# Editing an antibody Fv against ribosomal protein uS10

Target, small ribosomal subunit protein uS10 from an unclassified Mycoplasma: MQKLRIRLKAYDSKVLDESIKKIVEVLQGLEADIRGPIPLPTKIEKYTILRSVHKHKDSREQFERRTHVRLMDIYNPNNNIINKLKSLSLPSSVNIEIKF

Starting Fv, numbered sequentially along each chain: VH: QVQLPESGPRLVKPSETLSLTCSVSGESVNRDDVIWTWIRQHPGKGLEWIGNIYRNGFTNYSPSLKTRLTISIDTSKNQFYLRLNSATAADTAVYYCARTVAKEISEDNYVFLIDVWGQGTTVTVSS VL: DIVMTQSPLSLPVTPGEPASISCRSSQSLLDSDGDNALDWYLQKPGQSPQLLIYLASTRESGVPDRFSGSGSGTYFTLKISRVEAEDVGVYYCMQSIDIELTFGQGTKVEIK

Predicted structure:
Amino acid sequence: MQKLRIRLKAYDSKVLDESIKKIVEVLQGLEADIRGPIPLPTKIEKYTILRSVHKHKDSREQFERRTHVRLMDIYNPNNNIINKLKSLSLPSSVNIEIKF
Amino acid sequence: QVQLPESGPRLVKPSETLSLTCSVSGESVNRDDVIWTWIRQHPGKGLEWIGNIYRNGFTNYSPSLKTRLTISIDTSKNQFYLRLNSATAADTAVYYCARTVAKEISEDNYVFLIDVWGQGTTVTVSS
Amino acid sequence: DIVMTQSPLSLPVTPGEPASISCRSSQSLLDSDGDNALDWYLQKPGQSPQLLIYLASTRESGVPDRFSGSGSGTYFTLKISRVEAEDVGVYYCMQSIDIELTFGQGTKVEIK
């Protein structure tokens, strides 16, 4: 059984889940055999920056960046499904990774 | 902390619909990092995964039950549900609701763990 | 659909002795990074199942050192180096390489 594994990533979980709804609707219209989508762990990256302009003291700001991830599998995809995935129109904030 | 009590009728007649509720307490069912799961255990037999649901309503069903199975979620009540149509004696089991999480073990490598289980509710399908 | 087959299905044990349970999958559970998506659960009498081991060999927090897992691909083993009375119950292997999870039939461990 041939399986295509798709990961979708975004910094905004709402935008991500809206985008995956559109992808699922398109793939269901092509009668794709879908599993998921399911959530994968949110990647949290923390970093500190130093502010360069305080007269007698250092100041520090801490930021975090959250990357949300969703997983979806497609079984026995045909060429129409593969071509559609390659041509998807997604918001620029959504990254799609495909493993064959 | 997190508890997943199951509730619903304990006796179901053959051909009727088996319906169960999982009432999630201690956290929101609307989390974007978990998947809500139904599992059953037949008398004197093992565990069987039934299916799951993500907060946005997307479901995955066991192939053997798919044609009779509906799982749904109500984020406003903090609950998710199991409906199994056309019940038979083979559906007699202890039913568990559960929480499934993915754990990242290395970059882009994950396992799926069932880390919280309900206490289970016995459903008997009998005339 | 990935079929999980456990052996033995019943395992009477003597306290203080070792025990071994095997699990075989119909497809490889080895992912592209070389990790095995095989987990072990224990259901003690009157309790819900609990996770013991994940990734074939990693013990869950709070699980005693006497439990160990090994194996790769399609064949896996859970070992208890010295069985204690509290280890009785039903042990299940589970594959988690697919979104559609499947369990083995269970191995009932009991004191003889």

Nothing here is measured in a lab: every structure and every effect is a computational prediction.

## L:I99E

L:I99, in CDR-L3, rests against target loop residues R35 and I38 (H: and L: mark the binder's heavy and light chains; target residues have no prefix). With glutamate here, predicted affinity falls far below that of the baseline, the best design so far. L:E99 keeps R35 but loses I38, and the binder shifts, breaking the H:R55 salt bridge to D17. A charge is probably a poor neighbor for nonpolar I38.

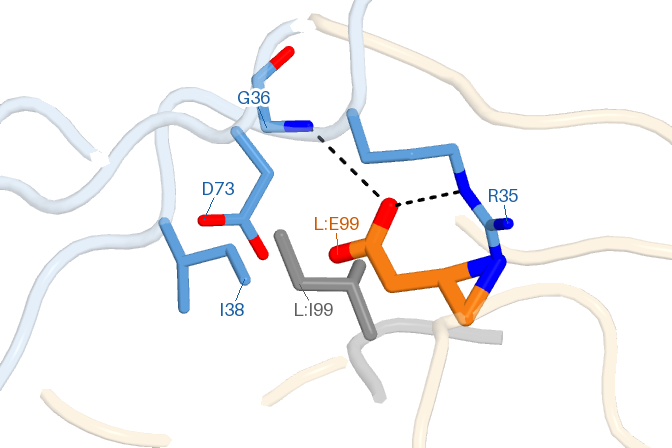
L:I99E near R35, G36, I38 and D73, with the old side chain gray, the new one orange and target residues blue. Here and below, any dashes link polar atoms that lie close in one sampled model; only those that persist from model to model count as bonds in the text.

## H:N56T

H:N56, in CDR-H2, has no consistent target contact. Threonine presumably makes the binder superior to the baseline. H:T56 lies against helix residue D17, and H:R55 gains a hydrogen bond to S13. The short, branched side chain may seat the loop better on the helix. This mutant becomes the baseline.

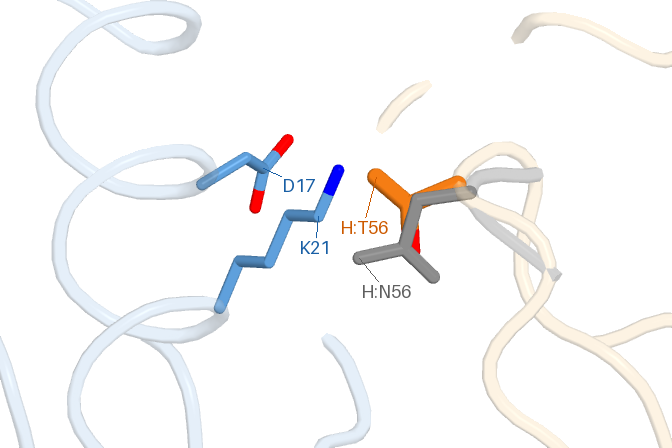
H:N56T with D17 and K21.

## H:D33T and H:Y54N

H:D33, in CDR-H1, grazes P39. H:Y54, in CDR-H2, contacts D17, P39 and R70, hydrogen-bonding to both charged residues. The mutant is predicted to be a much weaker binder. H:T33 reaches P41, while H:N54 keeps P39 and bonds to the P37 backbone but gives up D17 and R70. Losing the ring is a plausible cause, though neither edit is isolated.

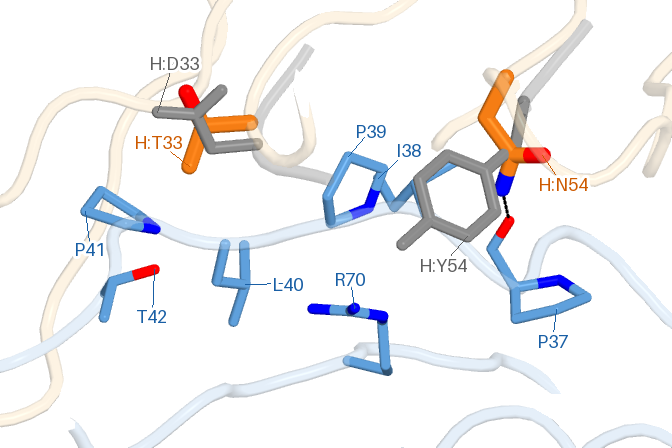
H:Y54N and H:D33T with P37 through T42 and R70.

## H:D32E

H:D32, in CDR-H1, hydrogen-bonds to S13. Once glutamate is introduced, modelled binding is neither tighter nor weaker. The longer acid bonds to T42 and H68 and forms a salt bridge with R70, but the S13 bonds and the H:Y54 contact with D17 disappear. Gains and losses seem to cancel.

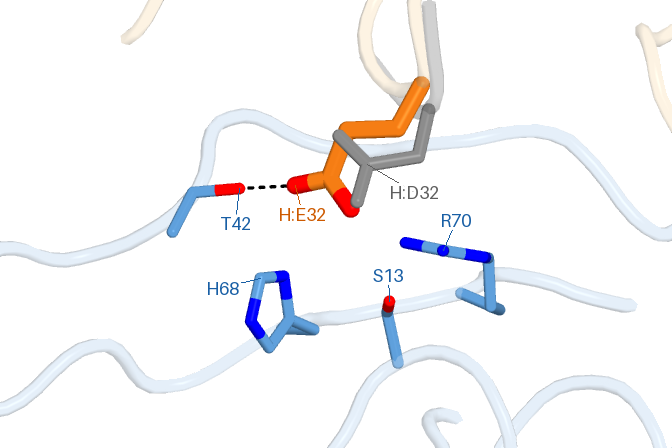
H:D32E with S13, T42, H68 and R70.

## H:Y54R and H:T59A

H:Y54 spans D17, P39 and R70, while H:T59, also in CDR-H2, makes no lasting contact. In silico, the pair should lower affinity. H:R54 turns to P37, I38 and P39, leaving D17 and R70, and H:A59 stays unengaged. Arginine may be unwelcome beside positive R70, although the alanine could also contribute.

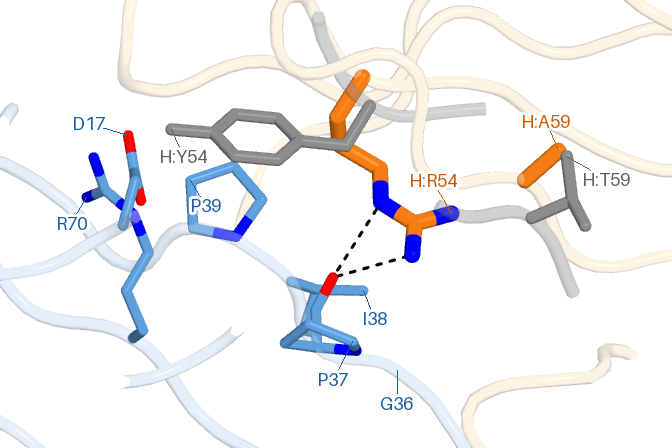
H:Y54R and H:T59A with D17, G36 through P39 and R70.

## H:Y54A and L:D98M

The H:Y54 ring touches D17, P39 and R70; L:D98, in CDR-L3, hydrogen-bonds to Y75. Predicted affinity decreases relative to the baseline. L:M98 leans on Y75, but H:A54 hardly reaches P39, and the H:R55 salt bridge to D17 breaks. The space left by the ring is the likelier culprit, though the edits are not separated.

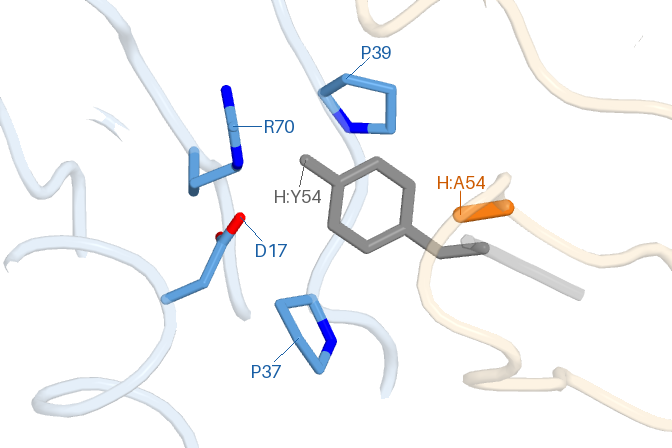
H:Y54A with D17, P37, P39 and R70.

## H:Y54F and L:I97F

H:Y54 hydrogen-bonds through its hydroxyl to D17 and R70, and L:I97, in CDR-L3, bonds through its backbone to R5. Two phenylalanines presumably leave the binder on par with the baseline. H:F54 loses those bonds but still covers P39 and R70; L:F97 keeps R5 and adds K3. The ring appears to matter more than the hydroxyl, unless L:F97 masks a loss.

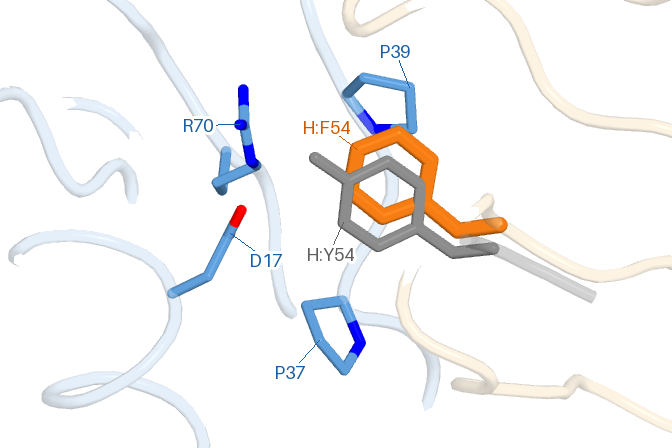
H:Y54F with D17, P37, P39 and R70.

## L:D98G

L:D98 hydrogen-bonds to strand residue Y75. The glycine mutant is expected to bind no differently from the baseline. L:G98 only skims K3, R5, D73 and Y75, so the lost bond seems dispensable.

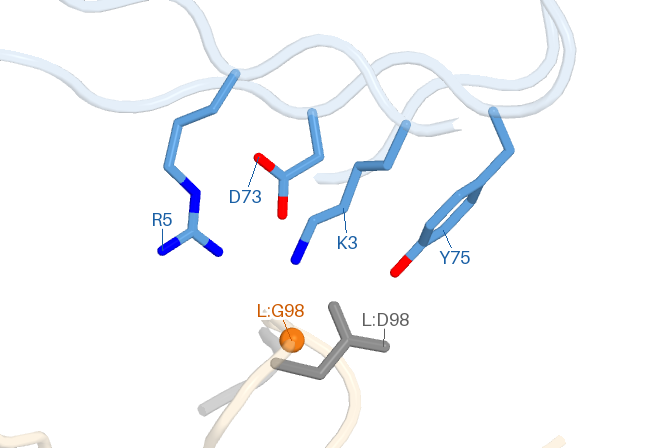
L:D98G with K3, R5, D73 and Y75.

## H:I35Y and H:R55K

H:I35, in CDR-H1, sits against I38 and P39. H:R55, in CDR-H2, bonds to S13 and pairs with D17. With both edits, the binder becomes far weaker in the model. H:Y35 retains its neighbors and bonds to the P37 backbone, but H:K55 loses both polar links, and H:Y54 leaves R70. Lysine may lack the hydrogen-bonding reach of arginine, or tyrosine may crowd the loop.

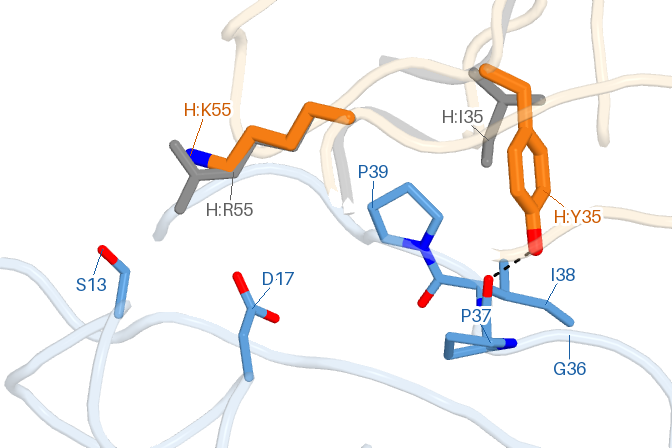
H:I35Y and H:R55K with S13, D17 and G36 through P39.

## H:E107R

H:E107, in CDR-H3, forms a salt bridge with K43. In silico, reversing its charge should not alter affinity. H:R107 finds no stable partner, suggesting that the bridge contributes little.

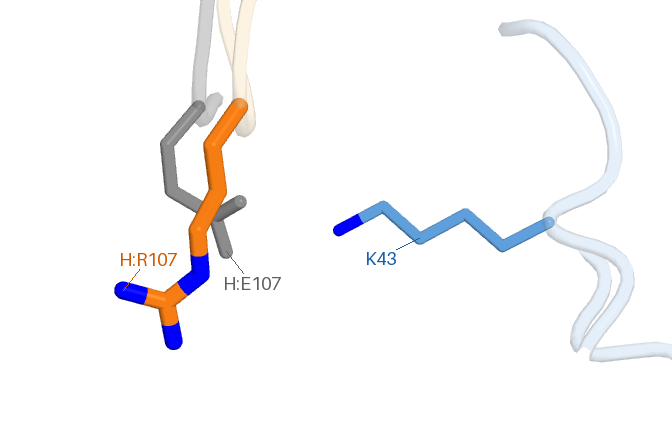
H:E107R with K43.

## H:D32H

The H:D32 carboxylate accepts a hydrogen bond from S13. Histidine decreases predicted affinity. H:H32 merely brushes S13, D17, P39 and R70, while H:Y54 loses D17 and H:R55 loses S13. Glutamate incurs the same losses, but histidine offers no salt bridge to R70 in return, which may explain the difference.

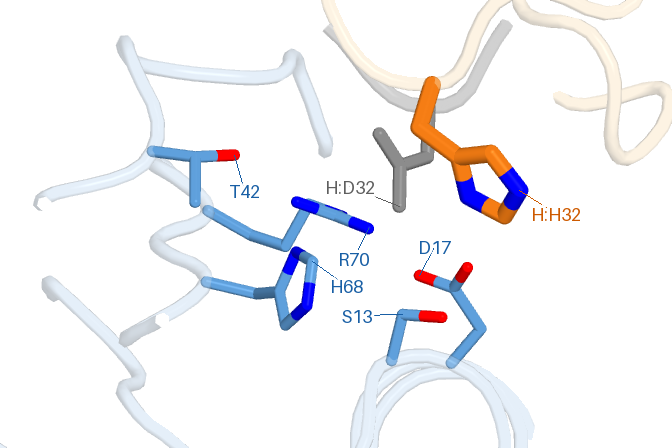
H:D32H with S13, D17, T42, H68 and R70.

## H:D108I

H:D108, in CDR-H3, forms salt bridges with K9 and K43. Isoleucine presumably puts the binder level with the baseline. H:I108 trades both bridges for contact with K99, and the H:E107 backbone bonds to R7. The acid appears replaceable.

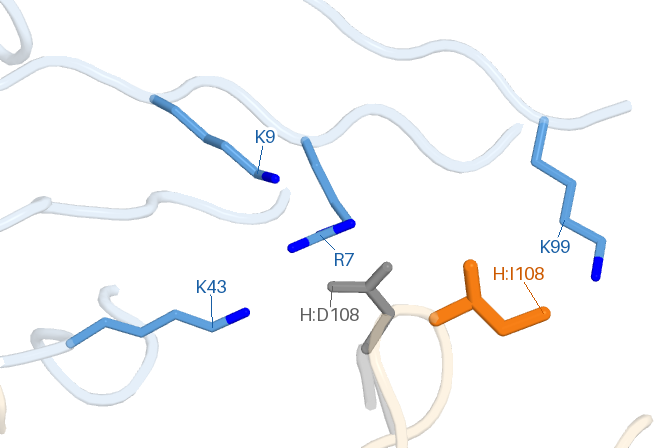
H:D108I with R7, K9, K43 and K99.

## H:D108W

The baseline again offers H:D108, paired with K9 and K43. The tryptophan mutant is predicted to be a stronger binder. H:W108 spreads across strand residues R5, R7, E97, I98 and K99, with a backbone bond to R5. H:E107 now pairs with R7, while CDR-H3 contacts with P41 recede. The broad indole probably covers the nonpolar stems of these long side chains as isoleucine cannot. This mutant becomes the baseline.

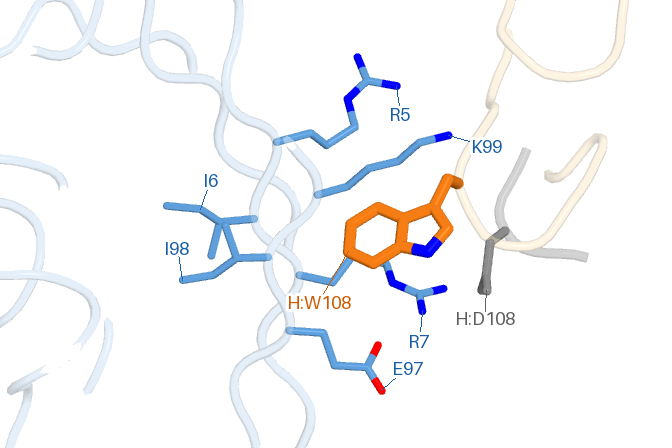
H:D108W with R5, I6, R7, E97, I98 and K99, the old binder laid onto the new pose.

## H:D32E alongside H:W108

In this baseline, H:D32 bonds to both S13 and H68. Once glutamate replaces it, computed binding neither tightens nor loosens. H:E32 engages T42 and R70, again at the cost of contacts with S13 and D17. Either acid seems to serve.

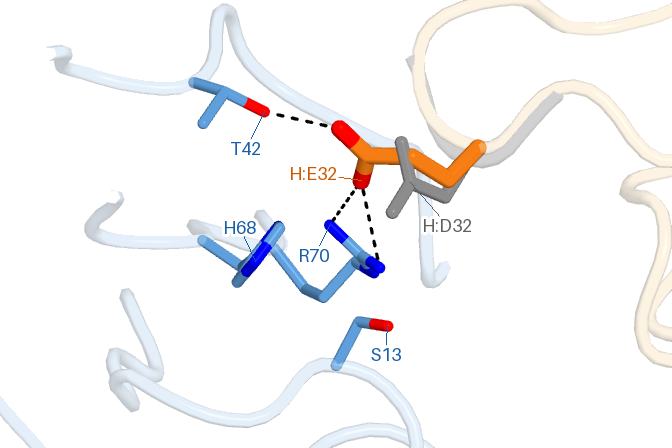
H:D32E with S13, T42, H68 and R70.

## H:E104Q

H:E104, in CDR-H3, lies at the fringe of P41 and K43. In silico, removing its charge should leave affinity unchanged. H:Q104 only grazes R7, consistent with a peripheral position.

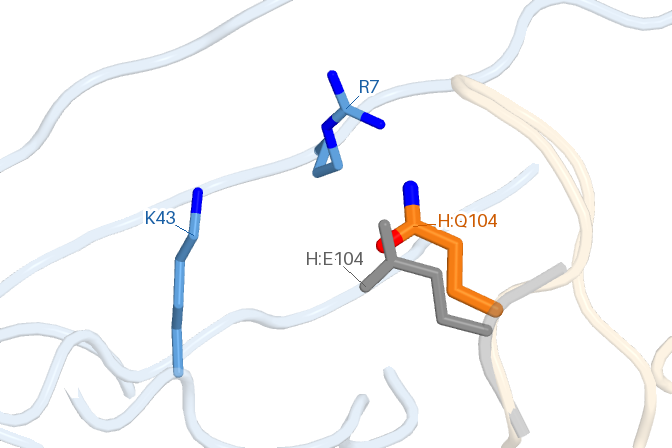
H:E104Q with R7 and K43.

## H:V34L

H:V34, in CDR-H1, makes faint contact with P39. With leucine, predicted affinity matches the baseline. H:L34 engages no more closely, and a new contact between H:I35 and P39 apparently adds little.

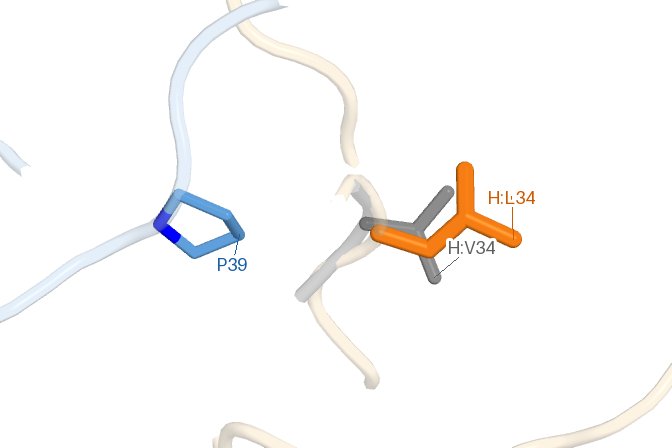
H:V34L with P39.

## H:E107D

H:E107 holds R7 through a salt bridge, a backbone bond and close contact, but lies near negative E97. Aspartate presumably leaves binding on par with the baseline. H:D107 keeps only the bridge, and H:W108 loses its bond to R5. Less repulsion from E97 and a new bridge from L:D33 to K99 may compensate.

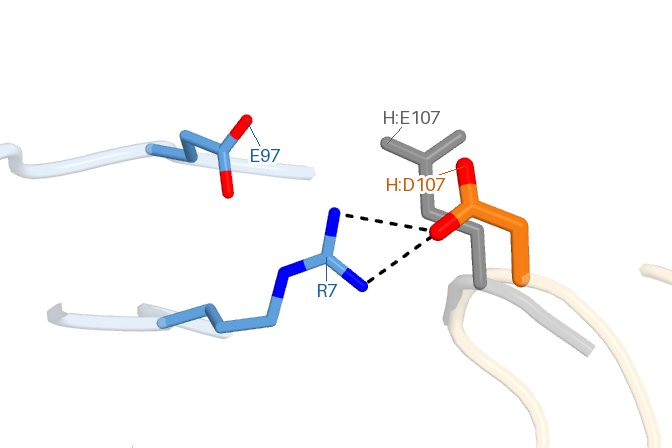
H:E107D with R7 and E97.

## H:F58I and H:E104Q

H:F58, in CDR-H2, nestles among helix residues I20, K21 and V24 and loop residue P37; H:E104 skirts P41 and K43. The mutant is predicted to bind more strongly than the baseline. H:I58 keeps all four neighbors, H:Q104 meets L40, H:Y54 gains P37, and H:D32 pairs with R70. The smaller isoleucine may let CDR-H2 settle more snugly. H:E104Q alone has no clear effect, which points to H:F58I or the combination. Both edits are carried forward.

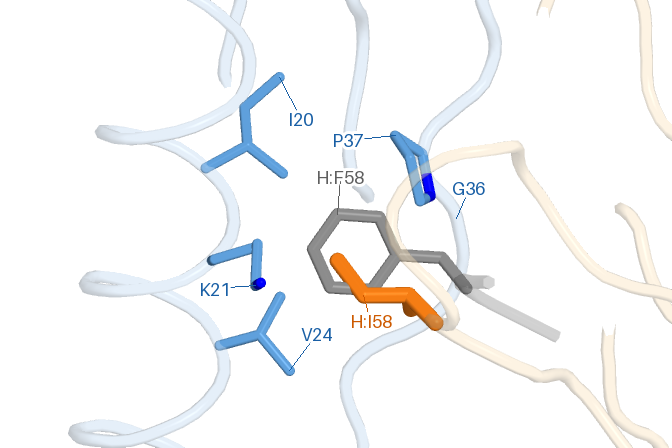
H:F58I with I20, K21, V24, G36 and P37.

## What the target wants from a binder

The best design carries H:N56T, H:F58I, H:E104Q and H:D108W. It is predicted to bind far better than the starting Fv, through a confidently modelled interface.

Final sequence: VH: QVQLPESGPRLVKPSETLSLTCSVSGESVNRDDVIWTWIRQHPGKGLEWIGNIYRTGITNYSPSLKTRLTISIDTSKNQFYLRLNSATAADTAVYYCARTVAKQISEWNYVFLIDVWGQGTTVTVSS VL: DIVMTQSPLSLPVTPGEPASISCRSSQSLLDSDGDNALDWYLQKPGQSPQLLIYLASTRESGVPDRFSGSGSGTYFTLKISRVEAEDVGVYYCMQSIDIELTFGQGTKVEIK

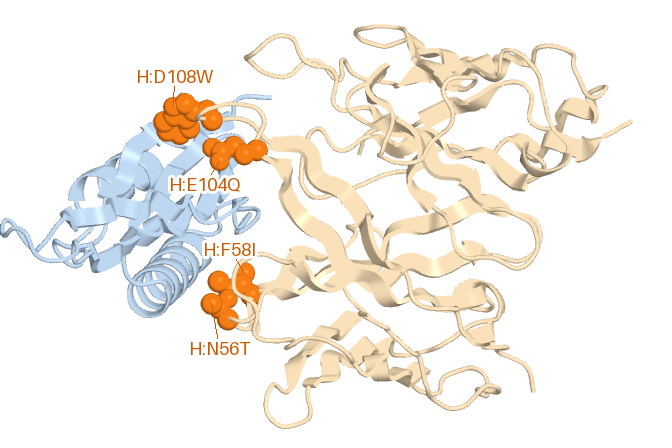
The final complex, with the target pale blue, the binder pale orange and side chains that differ from the start as orange spheres.

Along the target's helix, the predictions favor threonine at H:56, against D17 and K21, and an aliphatic side chain at H:58, among I20, V24 and P37. They support keeping an aromatic ring at H:54, over P39 and R70, and arginine at H:55, for S13 and D17, although the evidence at H:54, H:55 and H:58 comes from paired edits. H:32 prefers either acid to histidine.

On the strands bearing R5, R7 and E97 through K99, the predictions favor a large aromatic at H:108. The loop from R35 to L40 meets mostly nonpolar side chains at H:35, H:110, H:112 and L:99, with L:E100 pairing with R35.

The changes to avoid are an acid at L:99, loss of the H:54 ring, and H:I35Y combined with H:R55K. Salt bridges to K9 and K43 and the hydrogen bond to Y75 appear expendable, so the predictions give more weight to well-fitted surface contact than to these polar links.